# A nanobody against a glyoxalase-family enzyme, side chain by side chain

The target was an enzyme of the catechol 2,3-dioxygenase-like lactoylglutathione lyase family. Its binding site lay mostly on β-strands, where polar and hydrophobic side chains mingled, with loops supplying the rest. The binder was a nanobody of 116 residues.

Target sequence: MDWKLEVVIVPVSDVDRAKAFYADTLGFTVDTDHSAGDSFRVVQVTPPGSACSIVFGHGMGLSHTPGSLKGCQLVVSDIQAAHAHLEANGVANSGPQHFENGTMTPGPDPQDQDYGSFIFFDDPDGNTWAIQQVKRSAR

Starting binder sequence: QLQLVESGGGLVQAGGSLRLSCTASGSTSGMGWFRQGPGKEREFVAYILVDSGTAYYADSVKGRFTISRDNAKNTLYLQMNSLKSEDTAVYYCAAVSSVKSGKEVWGKGTRVTVSS

Computed backbone of the complex, before any changes:
Amino acid sequence: MDWKLEVVIVPVSDVDRAKAFYADTLGFTVDTDHSAGDSFRVVQVTPPGSACSIVFGHGMGLSHTPGSLKGCQLVVSDIQAAHAHLEANGVANSGPQHFENGTMTPGPDPQDQDYGSFIFFDDPDGNTWAIQQVKRSAR
Amino acid sequence: QLQLVESGGGLVQAGGSLRLSCTASGSTSGMGWFRQGPGKEREFVAYILVDSGTAYYADSVKGRFTISRDNAKNTLYLQMNSLKSEDTAVYYCAAVSSVKSGKEVWGKGTRVTVSS
């Protein structure tokens, strides 16, 4: 079985605000933005280089609490570049972090290992994201 | 310019089935079916994301309607089973063009009448 995770639903309270955050602030590509009056809207955005997309909207027949998605992860090849991007766009974030003896500690991983450095941030509704550094995509 | 042409509407008895088709003249990022019943606002029925094939349905049609797409023919389908009088409406195909702000494009609609 060749399974692929294609879409993650991100529960938001304000679709325009969410679109601005994911597309304009984070730089995700808008694949679809479709509405029917005020009763229905679907927006799909894809992180650059990802095969998996996120979807948010309203009136889609789904029941979920805005902000309830916790712990989604992105990978980047350069955690310092990701931090600079968040800072430049005014996204509140943890700054780089790493595990040291089971405790999250400020600063990037001193050994610069794949999966060793993290940044945490929230979207405007409180859905939570982590960024990890994985250098293999930079080969 | 993106154009959408619906077909397949008609008169059908309650409990019956009908398949709607919508052919798009160009590339789309998402396509869907919407409907407007007598005296009602246009409402969402079903939507499919072109790249992922993920489908979404209104609660009122879940389990009865199936949306699908034939990428080779650039054609969207709505298979409607177990039809009810409440499903009587003009059904519209809609799609999002990936050009210039993702503005929606609508077909002219196809009428479905479900008789009891």
């Amino acid at each position: 079985m060749d399974w692929k995770l294609e879409v993650v639903i991100v529960p938001v309270s304000d679709v325009d605000r969410a679109k601005a955050f994911y597309a304009d602030t984070l730089g995700f590509t808008v694949d679809t933005d479709h509405s029917a009056g005020d009763s229905f809207r679907v927006v799909q955005v894809t992180p650059p280089g990802s095969a998996c997309s996120i979807v948010f909207g309203h009136g889609m027949g789904l029941s979920h609490t805005p902000g309830s998605l916790k712990g989604c992860q992105l990978v980047v090849s350069d955690i310092q570049a990701a931090h600079a991007h968040l800072e430049a766009n005014g996204v509140a974030n943890s700054g780089p972090q790493h595990f040291e003896n089971g405790t999250m500690t400020p600063g990037p991983d001193p050994q610069d290992q794949d999966y060793g450095s993290f940044i945490f941030f929230d979207d405007p509704d409180g859905n939570t994201w982590a960024i990890q550094q994985v250098k293999r995509s930079a080969r | 310019q993106l154009q959408l042409v619906e077909s397949g509407g008609g008169l059908v008895q309650a409990g019956g089935s009908l398949r709607l088709s919508c052919t798009a003249s160009g590339s789309t990022s998402g396509m869907g079916w919407f409907r407007q019943g007598p005296g009602k606002e246009r409402e969402f029925v079903a939507y499919i994301l072109v790249d992922s094939g993920t489908a979404y349905y209104a609660d009122s049609v879940k389990g009865r309607f199936t949306i699908s797409r034939d990428n080779a023919k650039n054609t969207l389908y709505l298979q409607m089973n177990s039809l009810k009088s409440e499903d009587t409406a003009v059904y519209y195909c809609a799609a999002v063009s990936s050009v210039k702000s993702g503005k929606e494009v609508w077909g002219k609609g196809t009428r479905v009448t479900v008789s009891s």

All structures and binding effects described here were computed rather than measured. Residues are numbered sequentially along each chain, not by an antibody convention.

In the starting model, binder Y47 lay against target T32, H34, F40 and V42. The binder's F34, F44, Y56 and W106 covered hydrophobic surface formed by the target's I9, A36, F40, M60 and L62. Each variant was compared with the reference, meaning the best design up to that point.

## The target strand from D31 to A36

Predicted engagement of the target waned with the S29Y/S52D/T54S variant. Binder S29 had hydrogen-bonded to target T32 and the backbone of D31, while binder S52 and T54 had only grazed the area around target V7.

The variant could not be placed reliably, so its contacts were unknown. A tyrosine ring may have been too bulky to stand in for serine so close to the strand, though the other substitutions could also have contributed.

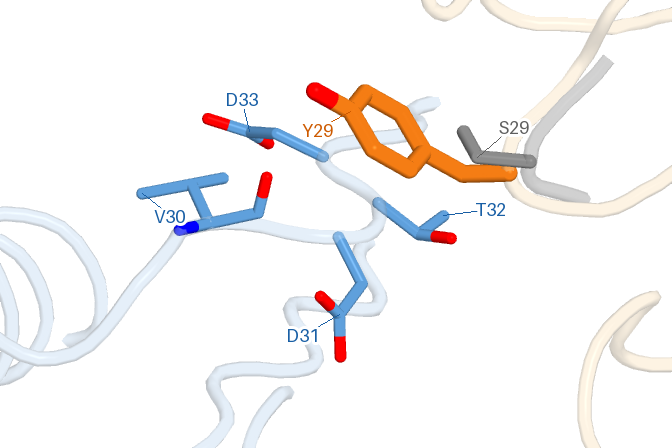
S29Y, laid onto the reference pose near target V30 to D33, with the old side chain gray, the new one orange and target residues blue. Here and below, any dashes link polar atoms that lie close in one sampled model; some don't hold up in repeat predictions, and the text doesn't count them.

When G30I/V96N/E104T was included, the binder was expected to underperform the reference. Binder G30 had brushed target T32 and H34, binder V96 had rested against H34, and binder E104 had hydrogen-bonded to the backbone of target S35.

Again, no dependable pose emerged. Adding bulk at 30, polarity at 96 and a shorter side chain at 104 could each have disturbed the fit along this strand. The starting design remained the reference.

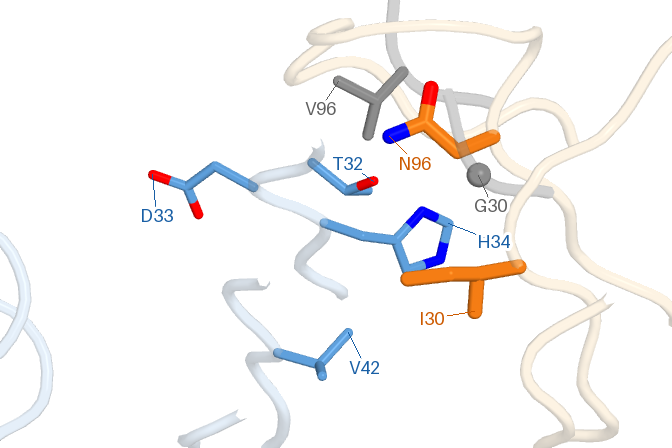
V96N and G30I beside target T32, D33, H34 and V42.

For the L49V/V96F/G102M variant, predicted affinity rose relative to the reference. Binder L49 had touched target Q44, whereas the shorter V49 met T32. The ring of binder F96 reached beyond target H34 to S35, A36 and F40. Binder M102, like the glycine before it, made no consistent contact.

The whole binder also shifted. Its Y56 left target I9 for V55 and a hydrogen bond to Q44, and its D59 formed a backbone hydrogen bond with target G61. Meanwhile, binder S29 lost its bond to target T32, and binder F34 came off target A36. All three substitutions were carried forward.

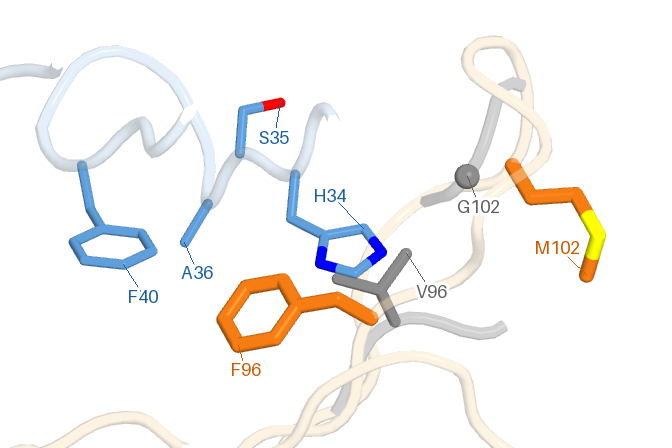
V96F and G102M with target H34, S35, A36 and F40, the old binder laid onto the new pose.

With V49L/F96V in place, the target was predicted to be engaged far better than by the reference. Binder L49 now spanned target T32, V42, Q44 and V55, where valine had reached only T32, and binder V96 returned to H34 alone. The pose moved again, restoring the lost contacts of binder S29 and F34 and giving up those just gained by Y56 and D59.

This variant became the reference. It differed from the start only by G102M, so that substitution accounted for its advantage over the starting design. Here the methionine lay along target V30, D31, T32 and D33, plausibly steadying the binder against the strand. Binder Y47 and E104 both hydrogen-bonded to target H34.

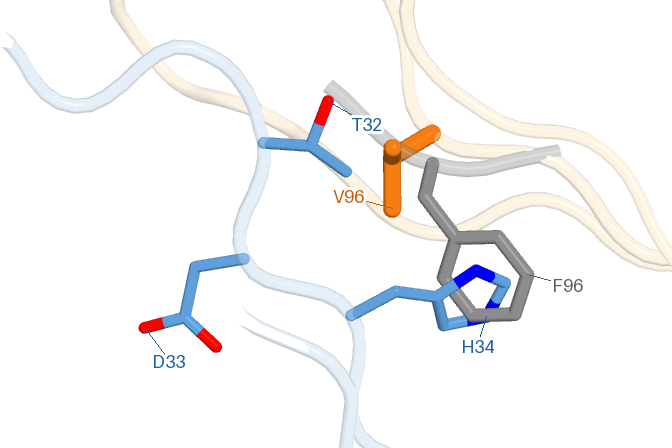
F96V near target T32, D33 and H34, the old binder laid onto the new pose.

## Around the target's H34

Modelled engagement of the target by the D51N/T54S/V96N variant waned sharply. Binder D51 had sat near the like charge of target D31, and the neutral N51 hydrogen-bonded to target Q44 instead. Binder S54, lacking threonine's methyl group, kept little contact with target V7. Binder N96 still touched target H34 and added a bond to the backbone of D33, but binder E104 lost its bond to H34.

New hydrogen bonds were thus no guarantee of improvement. A polar group must shed water to enter an interface, and asparagine at 96 may not have repaid that cost.

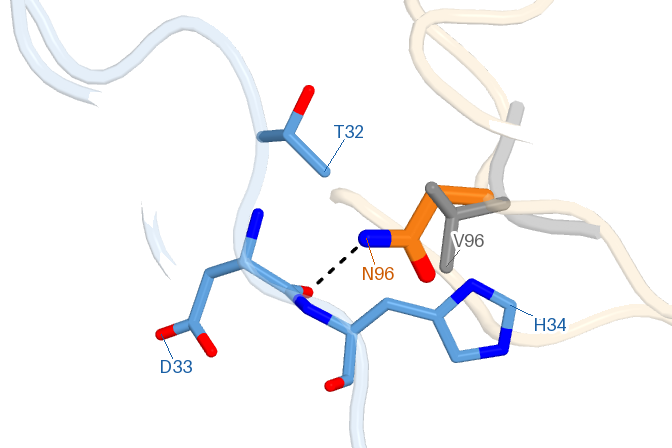
V96N next to target T32, D33 and H34.

Carrying S29T/L49H/E104I, the binder was expected to fall far short of the reference. Binder S29 had been hydrogen-bonded to target T32, binder L49 had nestled among target T32, V42, Q44 and V55, and binder E104 had bonded to target H34.

The prediction did not settle on a pose. Isoleucine cannot form a side-chain hydrogen bond, and histidine is more polar than leucine and differently shaped, so there was more than one plausible cause.

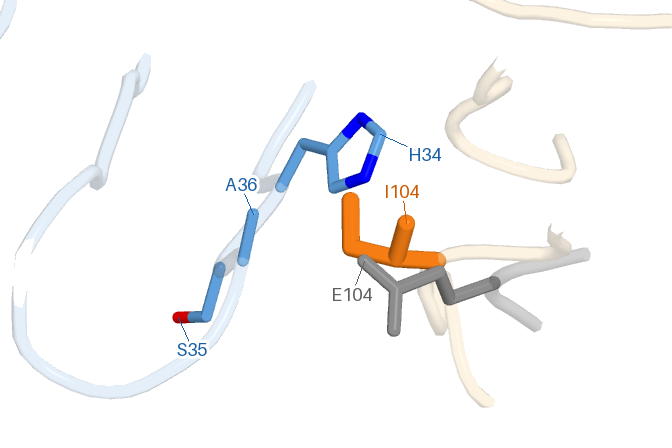
E104I, laid onto the reference pose beside target H34, S35 and A36.

For the Y47L/T54Q/V96Y variant, computed affinity fell steeply. Binder Y47 had combined a hydrogen bond to target H34 with packing against H34, F40 and V42. Binder T54 and V96 had leaned on target V7 and H34, respectively.

The new arrangement was too uncertain to read. Leucine has neither tyrosine's flat ring nor its hydroxyl, and the larger residues at 54 and 96 may have crowded their neighbors.

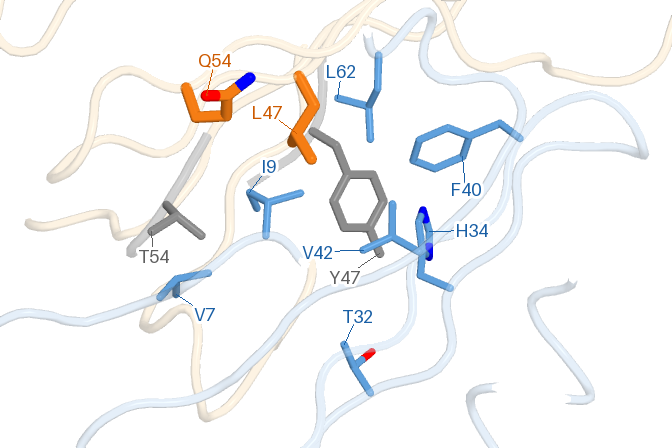
Y47L and T54Q among target residues including V7, H34, F40 and V42.

With V96N/E104S in place, predicted engagement was far worse than with the reference. Binder N96 stayed against target H34. Binder S104 gave up glutamate's packing on that histidine but kept a hydrogen bond to it and added one to the backbone of target S35.

Nearby, binder M102 slid off target V30 and T32, meeting R41 and forming a backbone bond with S35. That displacement may have mattered, although the contacts alone did not explain so large a drop.

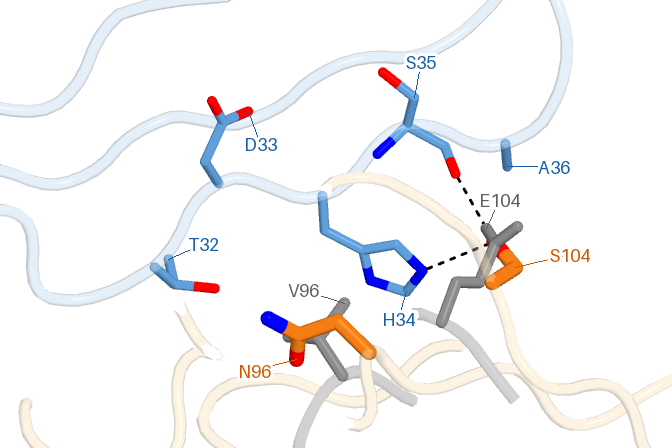
E104S and V96N along target T32 to A36.

Engagement by the Y47F/T54V/E104D variant was predicted to weaken greatly. In the reference, binder Y47 and E104 had both hydrogen-bonded to target H34, while binder T54 sat against target V7. The variant had no trustworthy pose.

These substitutions largely preserved shape or charge, yet phenylalanine lacks the hydroxyl and aspartate has less reach than glutamate. Together they may have loosened the polar hold on H34, with the role of the valine unresolved.

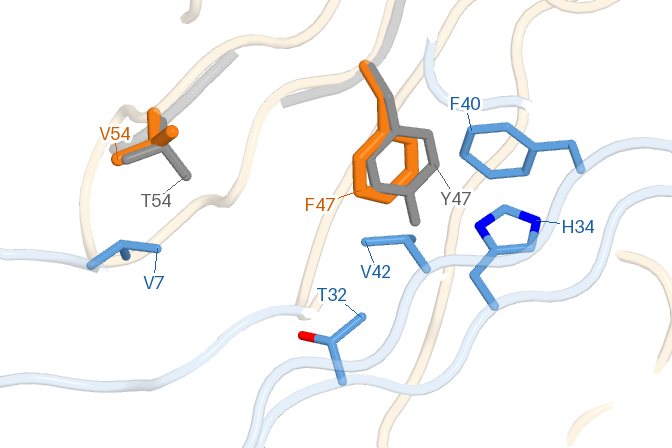
Y47F and T54V, laid onto the reference pose with target V7, T32, H34, F40 and V42.

## The binder loops facing target D31 to D33

When M102I/E104T was included, the binder was expected to underperform the reference by a wide margin. Binder M102 had stretched along target V30 to D33, and binder E104 had continued the contact at H34.

No reliable complex was obtained. Isoleucine and threonine both branch close to the backbone, which may have made it harder for this loop to lie along the strand.

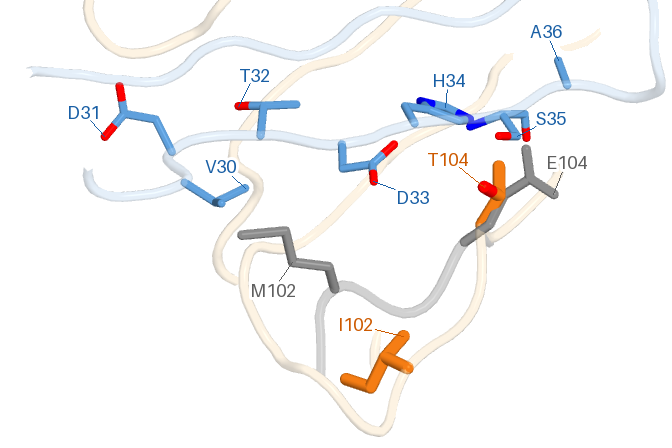
M102I and E104T, laid onto the reference pose along target V30 to A36.

For the S29T/T54A/E104D variant, predicted affinity dropped far below that of the reference. Binder T29 retained a hydrogen bond to target T32 but lost the backbone bond and packing that serine had made. Binder A54 scarcely reached target V7, and binder D104 touched target H34 without bonding to it.

Every altered position gave something up, and the losses probably added together. Keeping the negative charge at 104 did not preserve its hydrogen bond.

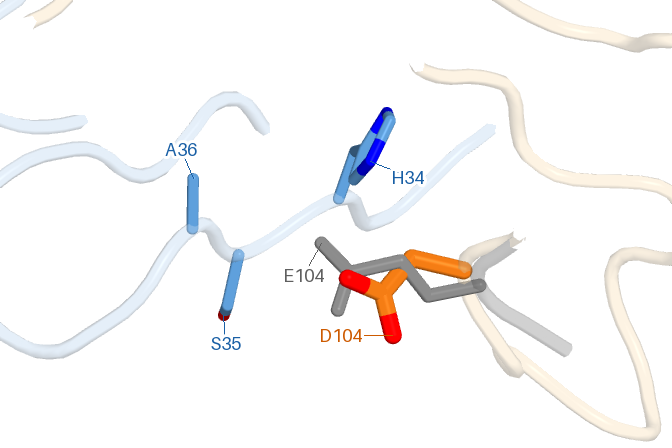
E104D beside target H34, S35 and A36.

With G30E/V96N in place, the target was engaged far more poorly in the model. Binder G30 had only skimmed target T32, and binder V96 had rested on H34. The positions of their replacements could not be established.

Glutamate may have brought unwelcome bulk and charge near a strand carrying target D31 and D33. However, V96N had appeared in other unfavorable combinations and could have been responsible here.

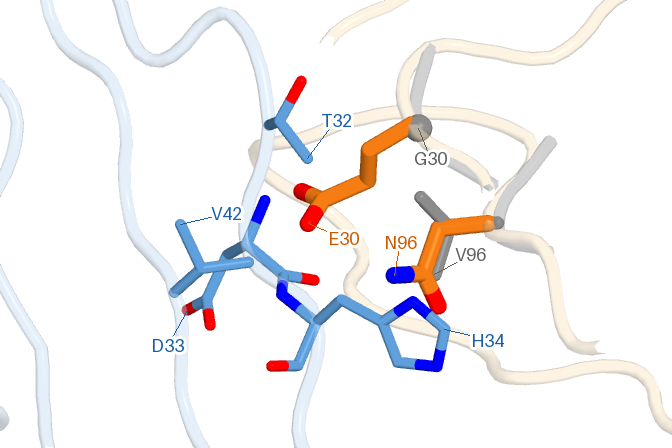
V96N and G30E, laid onto the reference pose near target T32, D33, H34 and V42.

Computed engagement by the G30E/Y47A/D51G variant also waned sharply, and no credible pose was found. Alanine removed the binder ring that had covered target H34, F40 and V42, while glutamate again replaced the glycine near target T32. Any relief from removing the binder's negative charge beside target D31 was apparently outweighed.

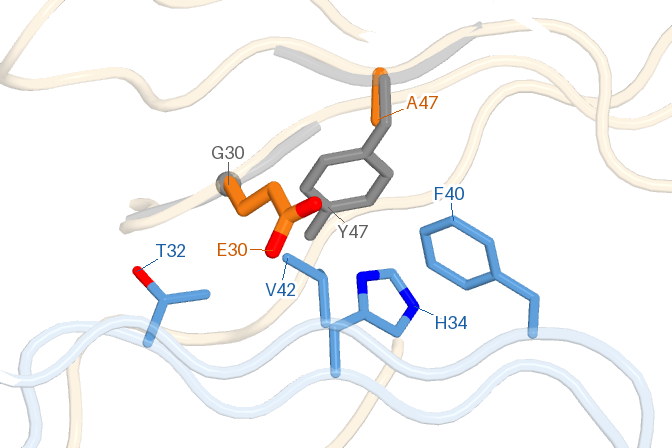
Y47A and G30E, laid onto the reference pose with target T32, H34, F40 and V42.

Carrying M102Q/E104S, the binder was expected to track the reference closely. Of methionine's contacts, binder Q102 kept only target D33, adding a backbone bond to S35. Binder S104 hydrogen-bonded to target H34, as glutamate had, and to the S35 backbone. Elsewhere, binder V99 met target D31, and binder S29 lost a bond to T32.

The gains and losses seemed to cancel, and the reference was retained. Because serine at 104 was tolerated here, asparagine became the likelier source of trouble in V96N/E104S.

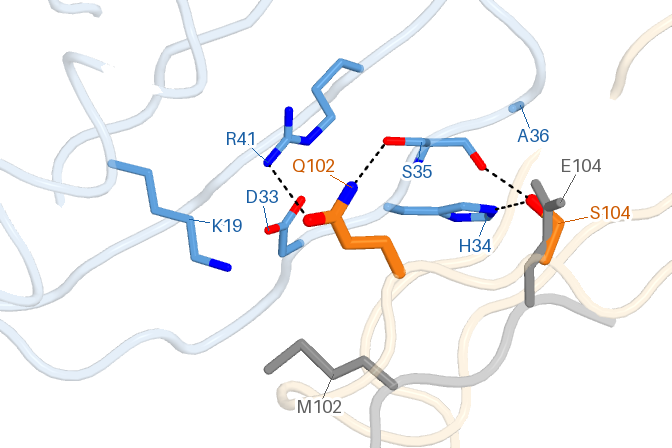
M102Q and E104S with target K19, D33 to A36 and R41, the old binder laid onto the new pose.

For the D51R/M102S/E104S variant, predicted affinity rose above that of the reference. Where binder D51 had faced a like charge, R51 formed a salt bridge with target D31. It also packed against target D31, Q44 and T46 and hydrogen-bonded to T46 and S53.

Binder S102 retained only the contact with target D33, binder S104 kept the bond to H34, and binder S29 lost a bond to T32. Since both serines made less contact than their predecessors, arginine was the likeliest source of the gain, though it was never tested alone. All three substitutions were kept.

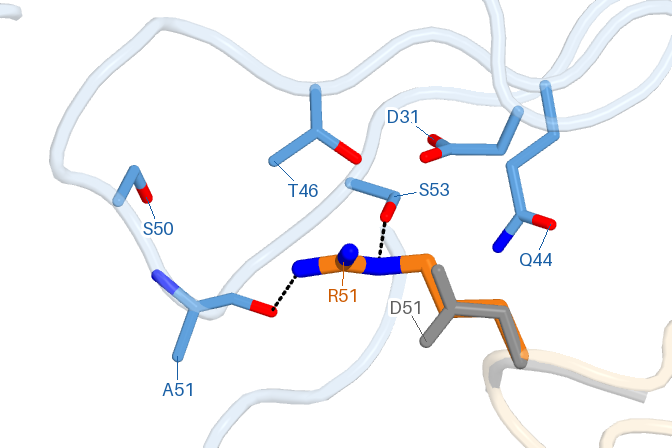
D51R among target D31, Q44, T46, S50, A51 and S53.

## The interface as a whole

The best design overall differed from the start by D51R/G102S/E104S. It was predicted to bind far better than the starting design, and its interface was modelled with confidence.

Final binder sequence: QLQLVESGGGLVQAGGSLRLSCTASGSTSGMGWFRQGPGKEREFVAYILVRSGTAYYADSVKGRFTISRDNAKNTLYLQMNSLKSEDTAVYYCAAVSSVKSSKSVWGKGTRVTVSS

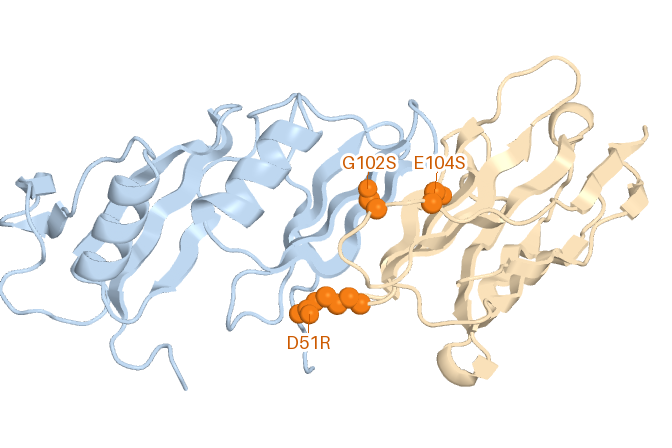
The final complex, with the target pale blue, the binder pale orange and the side chains of D51R/G102S/E104S as orange spheres.

The predictions favored a binder that covered the target's hydrophobic surface with aromatic residues at 34, 44, 47, 56 and 106, supported by leucine at 49 and threonine at 54. Around target H34, they favored tyrosine at binder position 47, a compact valine at 96, and a hydrogen-bonding glutamate or serine at 104.

Near target D31 and T32, the preferred binder kept serine at 29 and glycine at 30 and offered a long, positive side chain at 51. At 102, methionine improved on glycine, while glutamine and serine were accommodated alongside S104.

The predictions disfavored combinations that replaced binder Y47, enlarged 29 or 30, put asparagine at 96 or isoleucine at 102, or placed aspartate, threonine or isoleucine at 104. Those substitutions always came with others, so each is a reason for caution rather than an established cause.